# A nanobody against a DjlA N-terminal domain protein

Target sequence: MTVHLRTPREAFAAVAWLVCSADKSGSSAEFRFLYEQVQELAIFQGCDRVEFQQLLGTTFSKLFQALPTGELTIPEDQVKSLIAEIRALLSPELQVEAYKMAEALAAVDTVCAVEATILARLRDGLAIDEARLMAL

Starting nanobody: QVQLVESGGGLVQAGGSLRLSCAASGSSFRLGIVGWYRQAPGKQRDFLAVIKRAGGAYYADSVKGRFTISRDNAKNTAYLQMNSLKVEDTAVYYCAADFEGLPDKTYWGQGTQVTVSS

Structure prediction before any mutation:
């Protein structure tokens, strides 16, 4: 699937979407947590809560529209291509920050097997290893 | 046999409102994630909204602020409240869902017609 993400901000929203769409039981509280998680990043300088909500809404709409006809969640065989599009928009430092955001987002509720799989796919597709996580 | 049944469609004047329902029938399985879509003649099926089991909801930009997705888990039913309807909202409206305890598979309803007159 190809969504035509254009900015690092959209790439972060797509990472959030991968985790949020995998968590079928979640509540609306994830949005508030997500903004607090990313607002300190330089790419979000000047992005207030309203602009962030608009970013999520626009990006999530693109992603749901790009799903194969009749699918409510991204098929496994398309997760790699979406992560490749995300990676292309992120510097190596931002790839680590996006993964940390995904980890924190999944930990808000009980991590299910599908969320654990998505985190593993992100770790592989963004080339995240222990050295990169610890470098800060 | 698990089925989704949409209801609440019909003819409405522009500026009006409708509430669509999506109910699971023939099953003791609970609705999982529920989505609403629509399709106008000759067009692709458009995403409108999706709701998770605990109420987290997401909307297409085209309907945000006018449409509200909700669910009543005790009734095993999801809803789409549509306000400030426009002629361009005319379409067949479909719900789609999965079910707790069933393999990942999306079930679709038959659709309900919504016609908005000027």

Our target is a co-chaperone DjlA N-terminal domain-containing protein from a Caldilineaceae bacterium. The site combines a helical surface, including Cys20, Phe31, Leu56, Phe60 and Phe64, with two loops, one running from Lys24 to Ser27 and the other carrying Leu72.

Every edit is in the nanobody, and residues are numbered sequentially along each chain, without an antibody scheme. All structures and binding effects here are computed, not measured.

## CDR2 and the target's Lys24 loop

We begin with lysine 52 to tyrosine and alanine 54 to glutamine. The pair is computed to be strongly favorable and becomes the running best. Lys52 has a salt bridge to target Glu30 and hydrogen bonds to the target backbone. Tyr52 gives these up and rests against target Cys20, Lys24 and Gly26. Gln54 keeps alanine's contact with target Ser27 and adds a backbone hydrogen bond to Ser25. A ring may suit this partly nonpolar spot better than a charge, though either edit could be responsible.

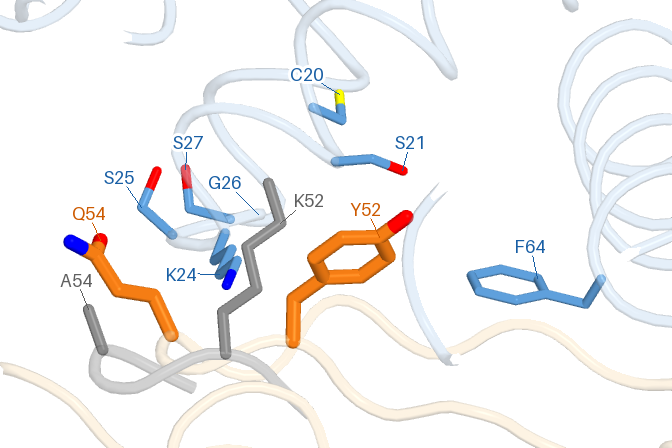
Lysine 52 to tyrosine and alanine 54 to glutamine near Cys20, Lys24 and Ser25, with old side chains gray, new ones orange and target residues blue. These views use one predicted model apiece and draw its polar contacts as dashes; only those that persist from model to model count as bonds in the text.

Trial 2 takes valine 50 to isoleucine and tyrosine 52 to proline, and is computed to be strongly unfavorable. The nanobody lands elsewhere, with these positions leaving target Phe64 and Cys20 for the area around Ala120. Proline removes the aromatic ring and constrains the backbone, which may disrupt CDR2.

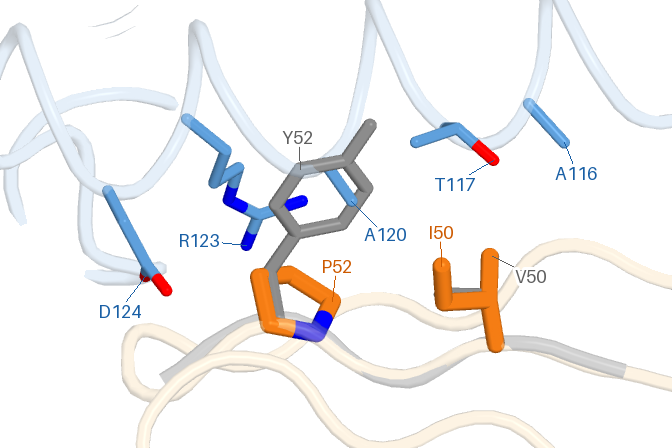
Valine 50 to isoleucine and tyrosine 52 to proline near target Thr117, Ala120 and Arg123, with the old binder laid onto the new pose.

## Around the target's Phe64 and Leu72

Next, glycine 35 to tyrosine is computed to be unfavorable by a wide margin. Glycine only grazes target Leu72, whereas tyrosine lies against both Leu72 and Phe64. The nanobody's Tyr37, however, loses its own contact with Leu72, so the new ring may be displacing a useful neighbor.

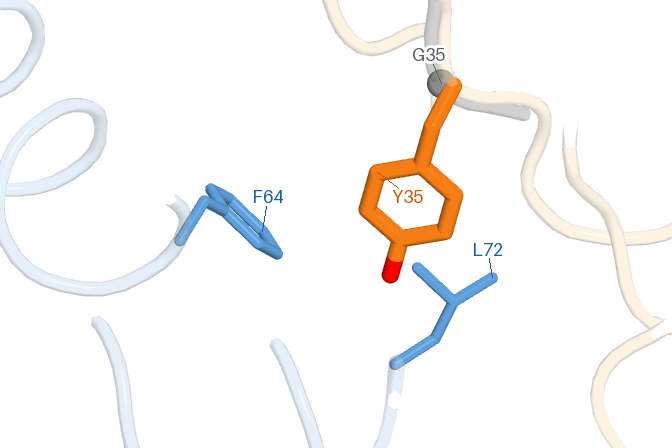
Glycine 35 to tyrosine beside target Phe64 and Leu72.

Trial 4 combines isoleucine 33 to glycine with tyrosine 58 to histidine. The computed effect is very unfavorable. Gly33 hardly reaches target Lys24, which isoleucine touches, and CDR2 loses its backbone bonds to target Ser25. His58 keeps target Leu56 and Phe60 and adds Phe31, but is polar for such company. We cannot apportion the loss.

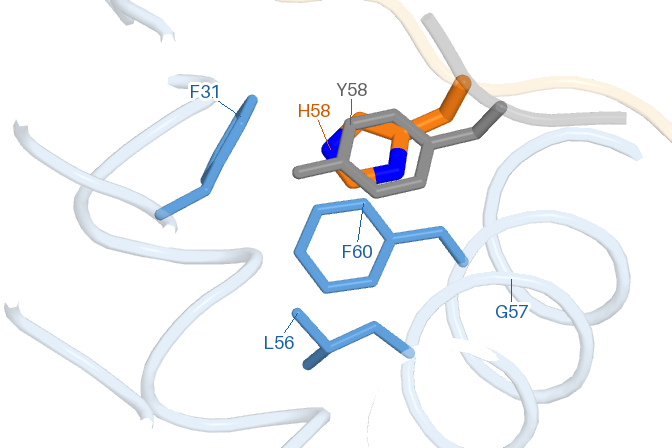
Tyrosine 58 to histidine among target Phe31, Leu56 and Phe60.

Glycine 35 to tryptophan is computed to be neutral, so glycine stays. Like tyrosine, tryptophan reaches target Phe64 and Leu72. This time the nanobody's Tyr37 keeps Leu72 and gains a hydrogen bond to the Phe64 backbone, while a few other contacts lapse. Size alone therefore cannot explain the tyrosine result.

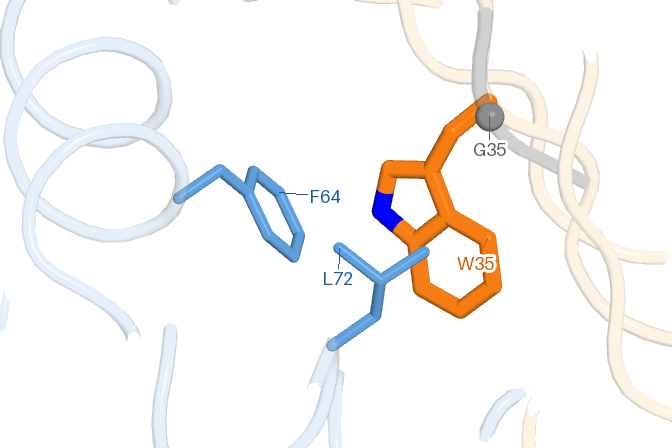
Glycine 35 to tryptophan beside target Phe64 and Leu72.

Now take isoleucine 33 to tryptophan with aspartate 98 to tyrosine, a pair computed to be highly unfavorable. Both original residues touch target Lys24, and aspartate forms a salt bridge with it. The variant has no reliable placement, so we have no new contacts to read. Crowding and the lost charge are both plausible causes.

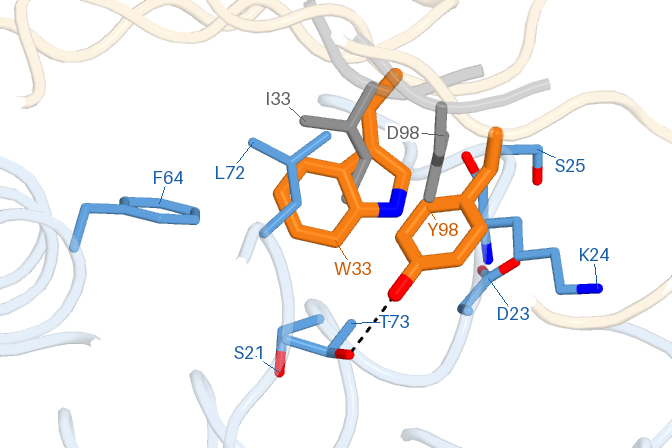
Isoleucine 33 to tryptophan and aspartate 98 to tyrosine near target Lys24, Phe64 and Leu72.

Valine 50 to isoleucine, alone this time, makes little computed difference and is not kept. Either side chain rests on target Phe64. That suggests proline is the main problem in trial 2.

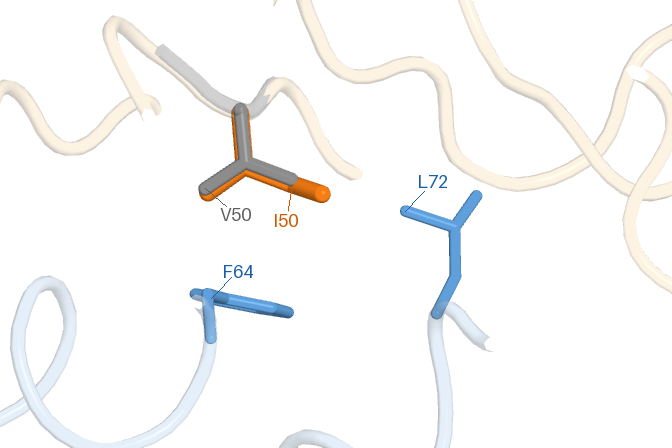
Valine 50 to isoleucine near target Phe64 and Leu72.

## The target's loops and the Phe60 patch

In trial 8, arginine 53 to asparagine and threonine 106 to glutamate are together computed to be strongly unfavorable. Asn53 keeps arginine's backbone bond to target Lys24 but loses the one to Ser25. Glu106 still holds target Leu72, as threonine does, but brings a negative charge close to target Glu71. Repulsion and a looser grip on the loop may both contribute.

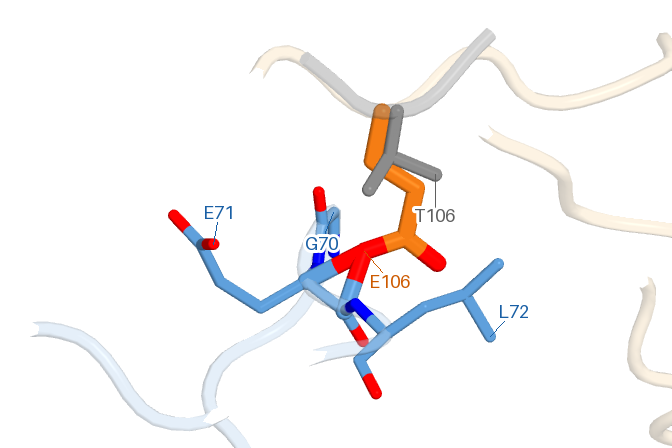
Threonine 106 to glutamate beside target Gly70, Glu71 and Leu72.

Tyrosine 58 to phenylalanine is computed to be favorable, giving us a new running best. Without its hydroxyl, the ring retains target Leu56 and Phe60 and adds Phe31 and Gly57. The nanobody's Tyr52 also reaches Phe31. This greasy patch appears to prefer a wholly nonpolar partner.

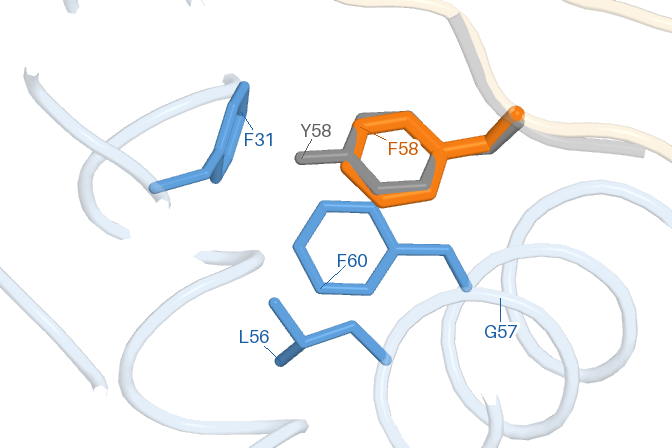
Tyrosine 58 to phenylalanine among target Phe31, Leu56, Gly57 and Phe60.

For arginine 53 to tryptophan with phenylalanine 58 to alanine, the computed result is heavily unfavorable. Trp53 lacks arginine's hydrogen bonds to the backbone of target Asp23 and Ser25. Ala58 touches only target Phe60, leaving the rest of the patch. Either loss could account for the result.

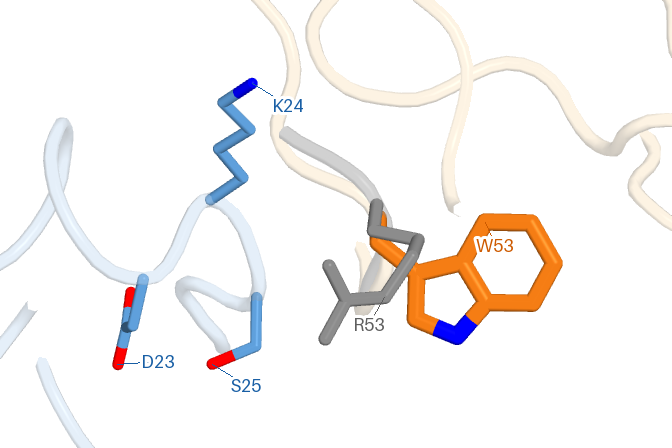
Arginine 53 to tryptophan beside target Asp23, Lys24 and Ser25.

Trial 11, tyrosine 52 to valine, is computed to be unfavorable. Tyrosine spans from the target's Lys24 loop to Cys20, Phe31 and Phe60. Valine reaches only Ser25 and Gly26, and the nanobody shifts. We can infer that the ring's reach helps seat the binder.

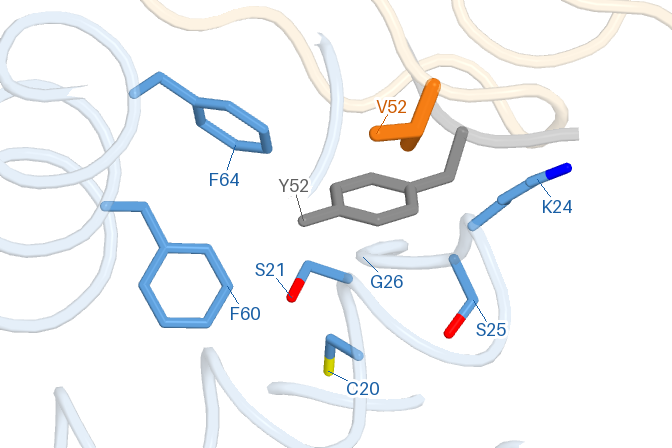
Tyrosine 52 to valine near target Cys20, Ser25, Gly26 and Phe60.

With aspartate 104 to glutamate, the computed effect is neutral, and aspartate remains. Both acids form a salt bridge with target Lys24, so the extra length seems to matter little.

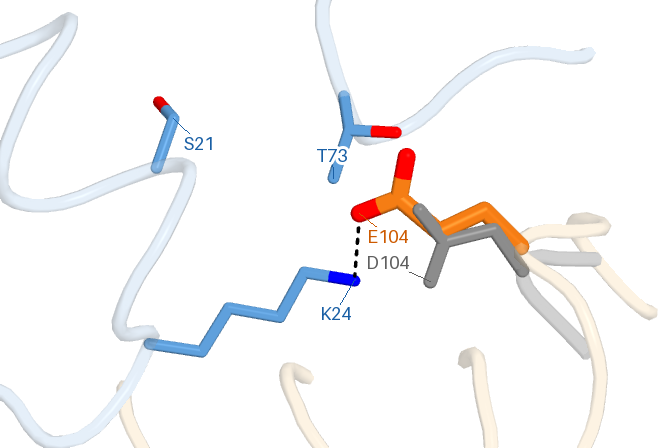
Aspartate 104 to glutamate beside target Lys24.

Then come tyrosine 52 to tryptophan and glycine 56 to arginine, computed to be sharply unfavorable. Trp52 gains target Phe64 but lets go of Lys24. Arg56 touches target Phe31 and loses glycine's backbone bond to Gly26. The framework's hydrogen bonds to target Gln65 disappear too. The combined bulk may push the nanobody out of register.

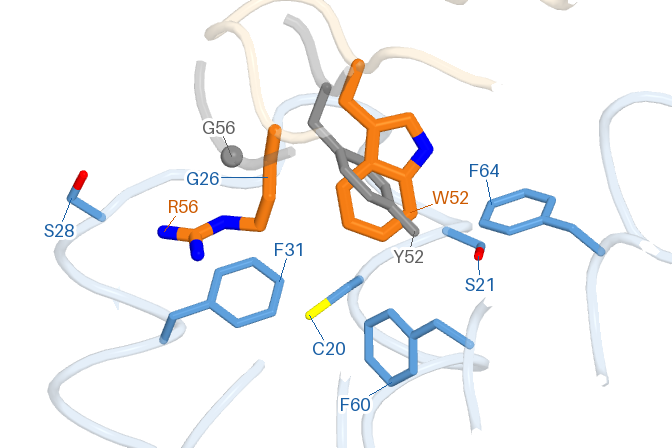
Tyrosine 52 to tryptophan and glycine 56 to arginine near target Cys20, Gly26, Phe31 and Phe64.

Phenylalanine 58 to leucine is computed to be about even, and phenylalanine stays. Leucine meets the same target residues, Phe31, Leu56, Gly57 and Phe60. Nonpolar coverage apparently matters more here than aromaticity.

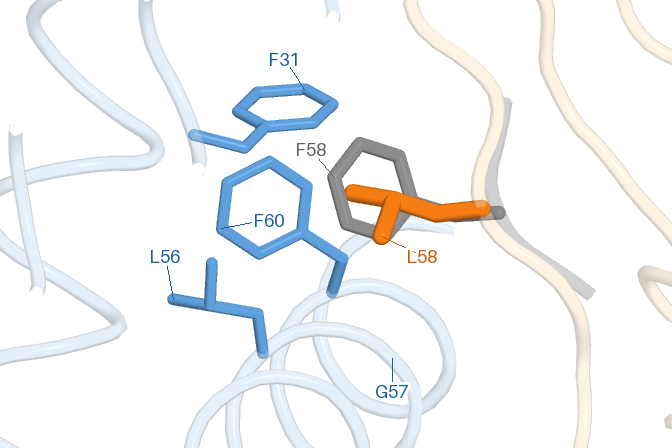
Phenylalanine 58 to leucine among target Phe31, Leu56, Gly57 and Phe60.

## Either side of the target's Phe64

Valine 50 to phenylalanine is computed to be unfavorable. The ring touches target Phe64 just as valine does, but the nanobody's Arg45 and Phe47 lose their backbone bonds to target Gln65. Since isoleucine is tolerated, the larger ring probably exceeds the available room.

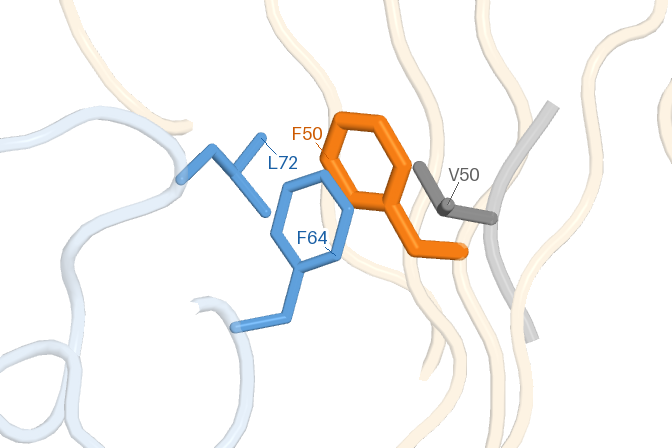
Valine 50 to phenylalanine near target Phe64 and Leu72.

Trial 16 pairs glycine 32 to serine with isoleucine 33 to leucine. The computed outcome is favorable, and both are carried forward. Ser32 just brushes target Lys24, where glycine has no lasting contact. Leu33 keeps isoleucine's contacts with target Phe64 and Leu72 and also reaches Lys24. Leucine's branching may fit better, or serine may steady CDR1. This trial cannot separate the two.

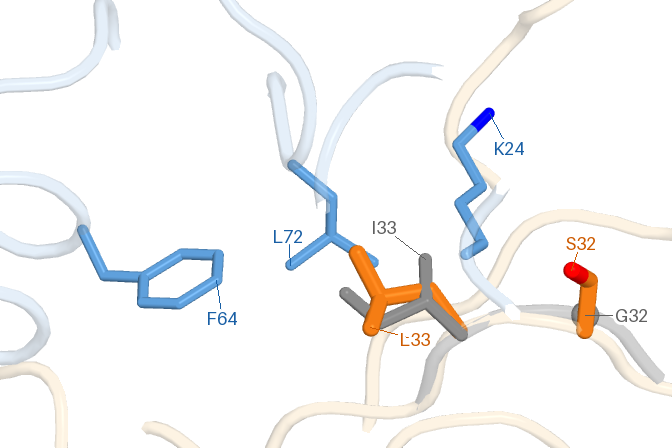
Glycine 32 to serine and isoleucine 33 to leucine near target Lys24, Phe64 and Leu72.

## The whole interface

That design is the overall best, carrying Ser32, Leu33, Tyr52, Gln54 and Phe58. It has a confidently modelled interface and is computed to be far more favorable than the start.

Its sequence: QVQLVESGGGLVQAGGSLRLSCAASGSSFRLSLVGWYRQAPGKQRDFLAVIYRQGGAFYADSVKGRFTISRDNAKNTAYLQMNSLKVEDTAVYYCAADFEGLPDKTYWGQGTQVTVSS

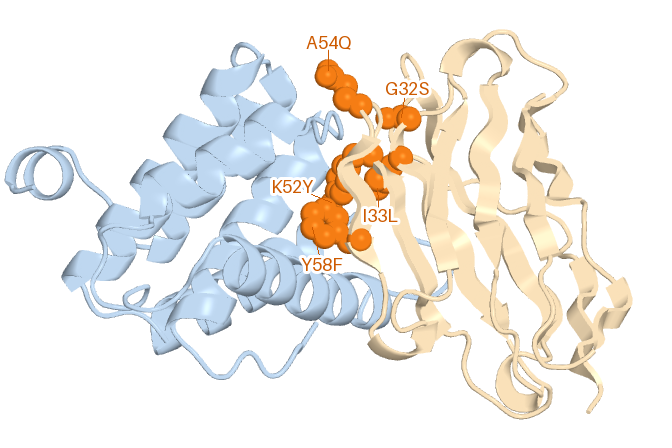
The whole final complex, with the target pale blue, the nanobody pale orange and side chains that differ from the start as orange spheres.

So what does this target want? The predictions favor a fitted nonpolar center. On the nanobody, that means tyrosine at 52 between target Cys20 and Phe60, phenylalanine or leucine at 58 over the Phe31 patch, and valine or isoleucine at 50 against Phe64. Leu33, paired with Ser32, joins framework Tyr37 and Phe47 around target Phe64 and Leu72.

At the edges, the favored designs keep the nanobody's Arg53, Gln54 and Gly56 hydrogen-bonded along the target's Lys24 loop, acids at 98 and 104 facing Lys24 itself, and uncharged Thr106 beside target Glu71.

The predictions argue against valine or proline at 52, phenylalanine at 50 and tyrosine at 35. Less certainly, because the evidence comes from paired edits, they discourage glycine or tryptophan at 33, alanine at 58, an acid at 106, and replacing Arg53, Gly56 or Asp98.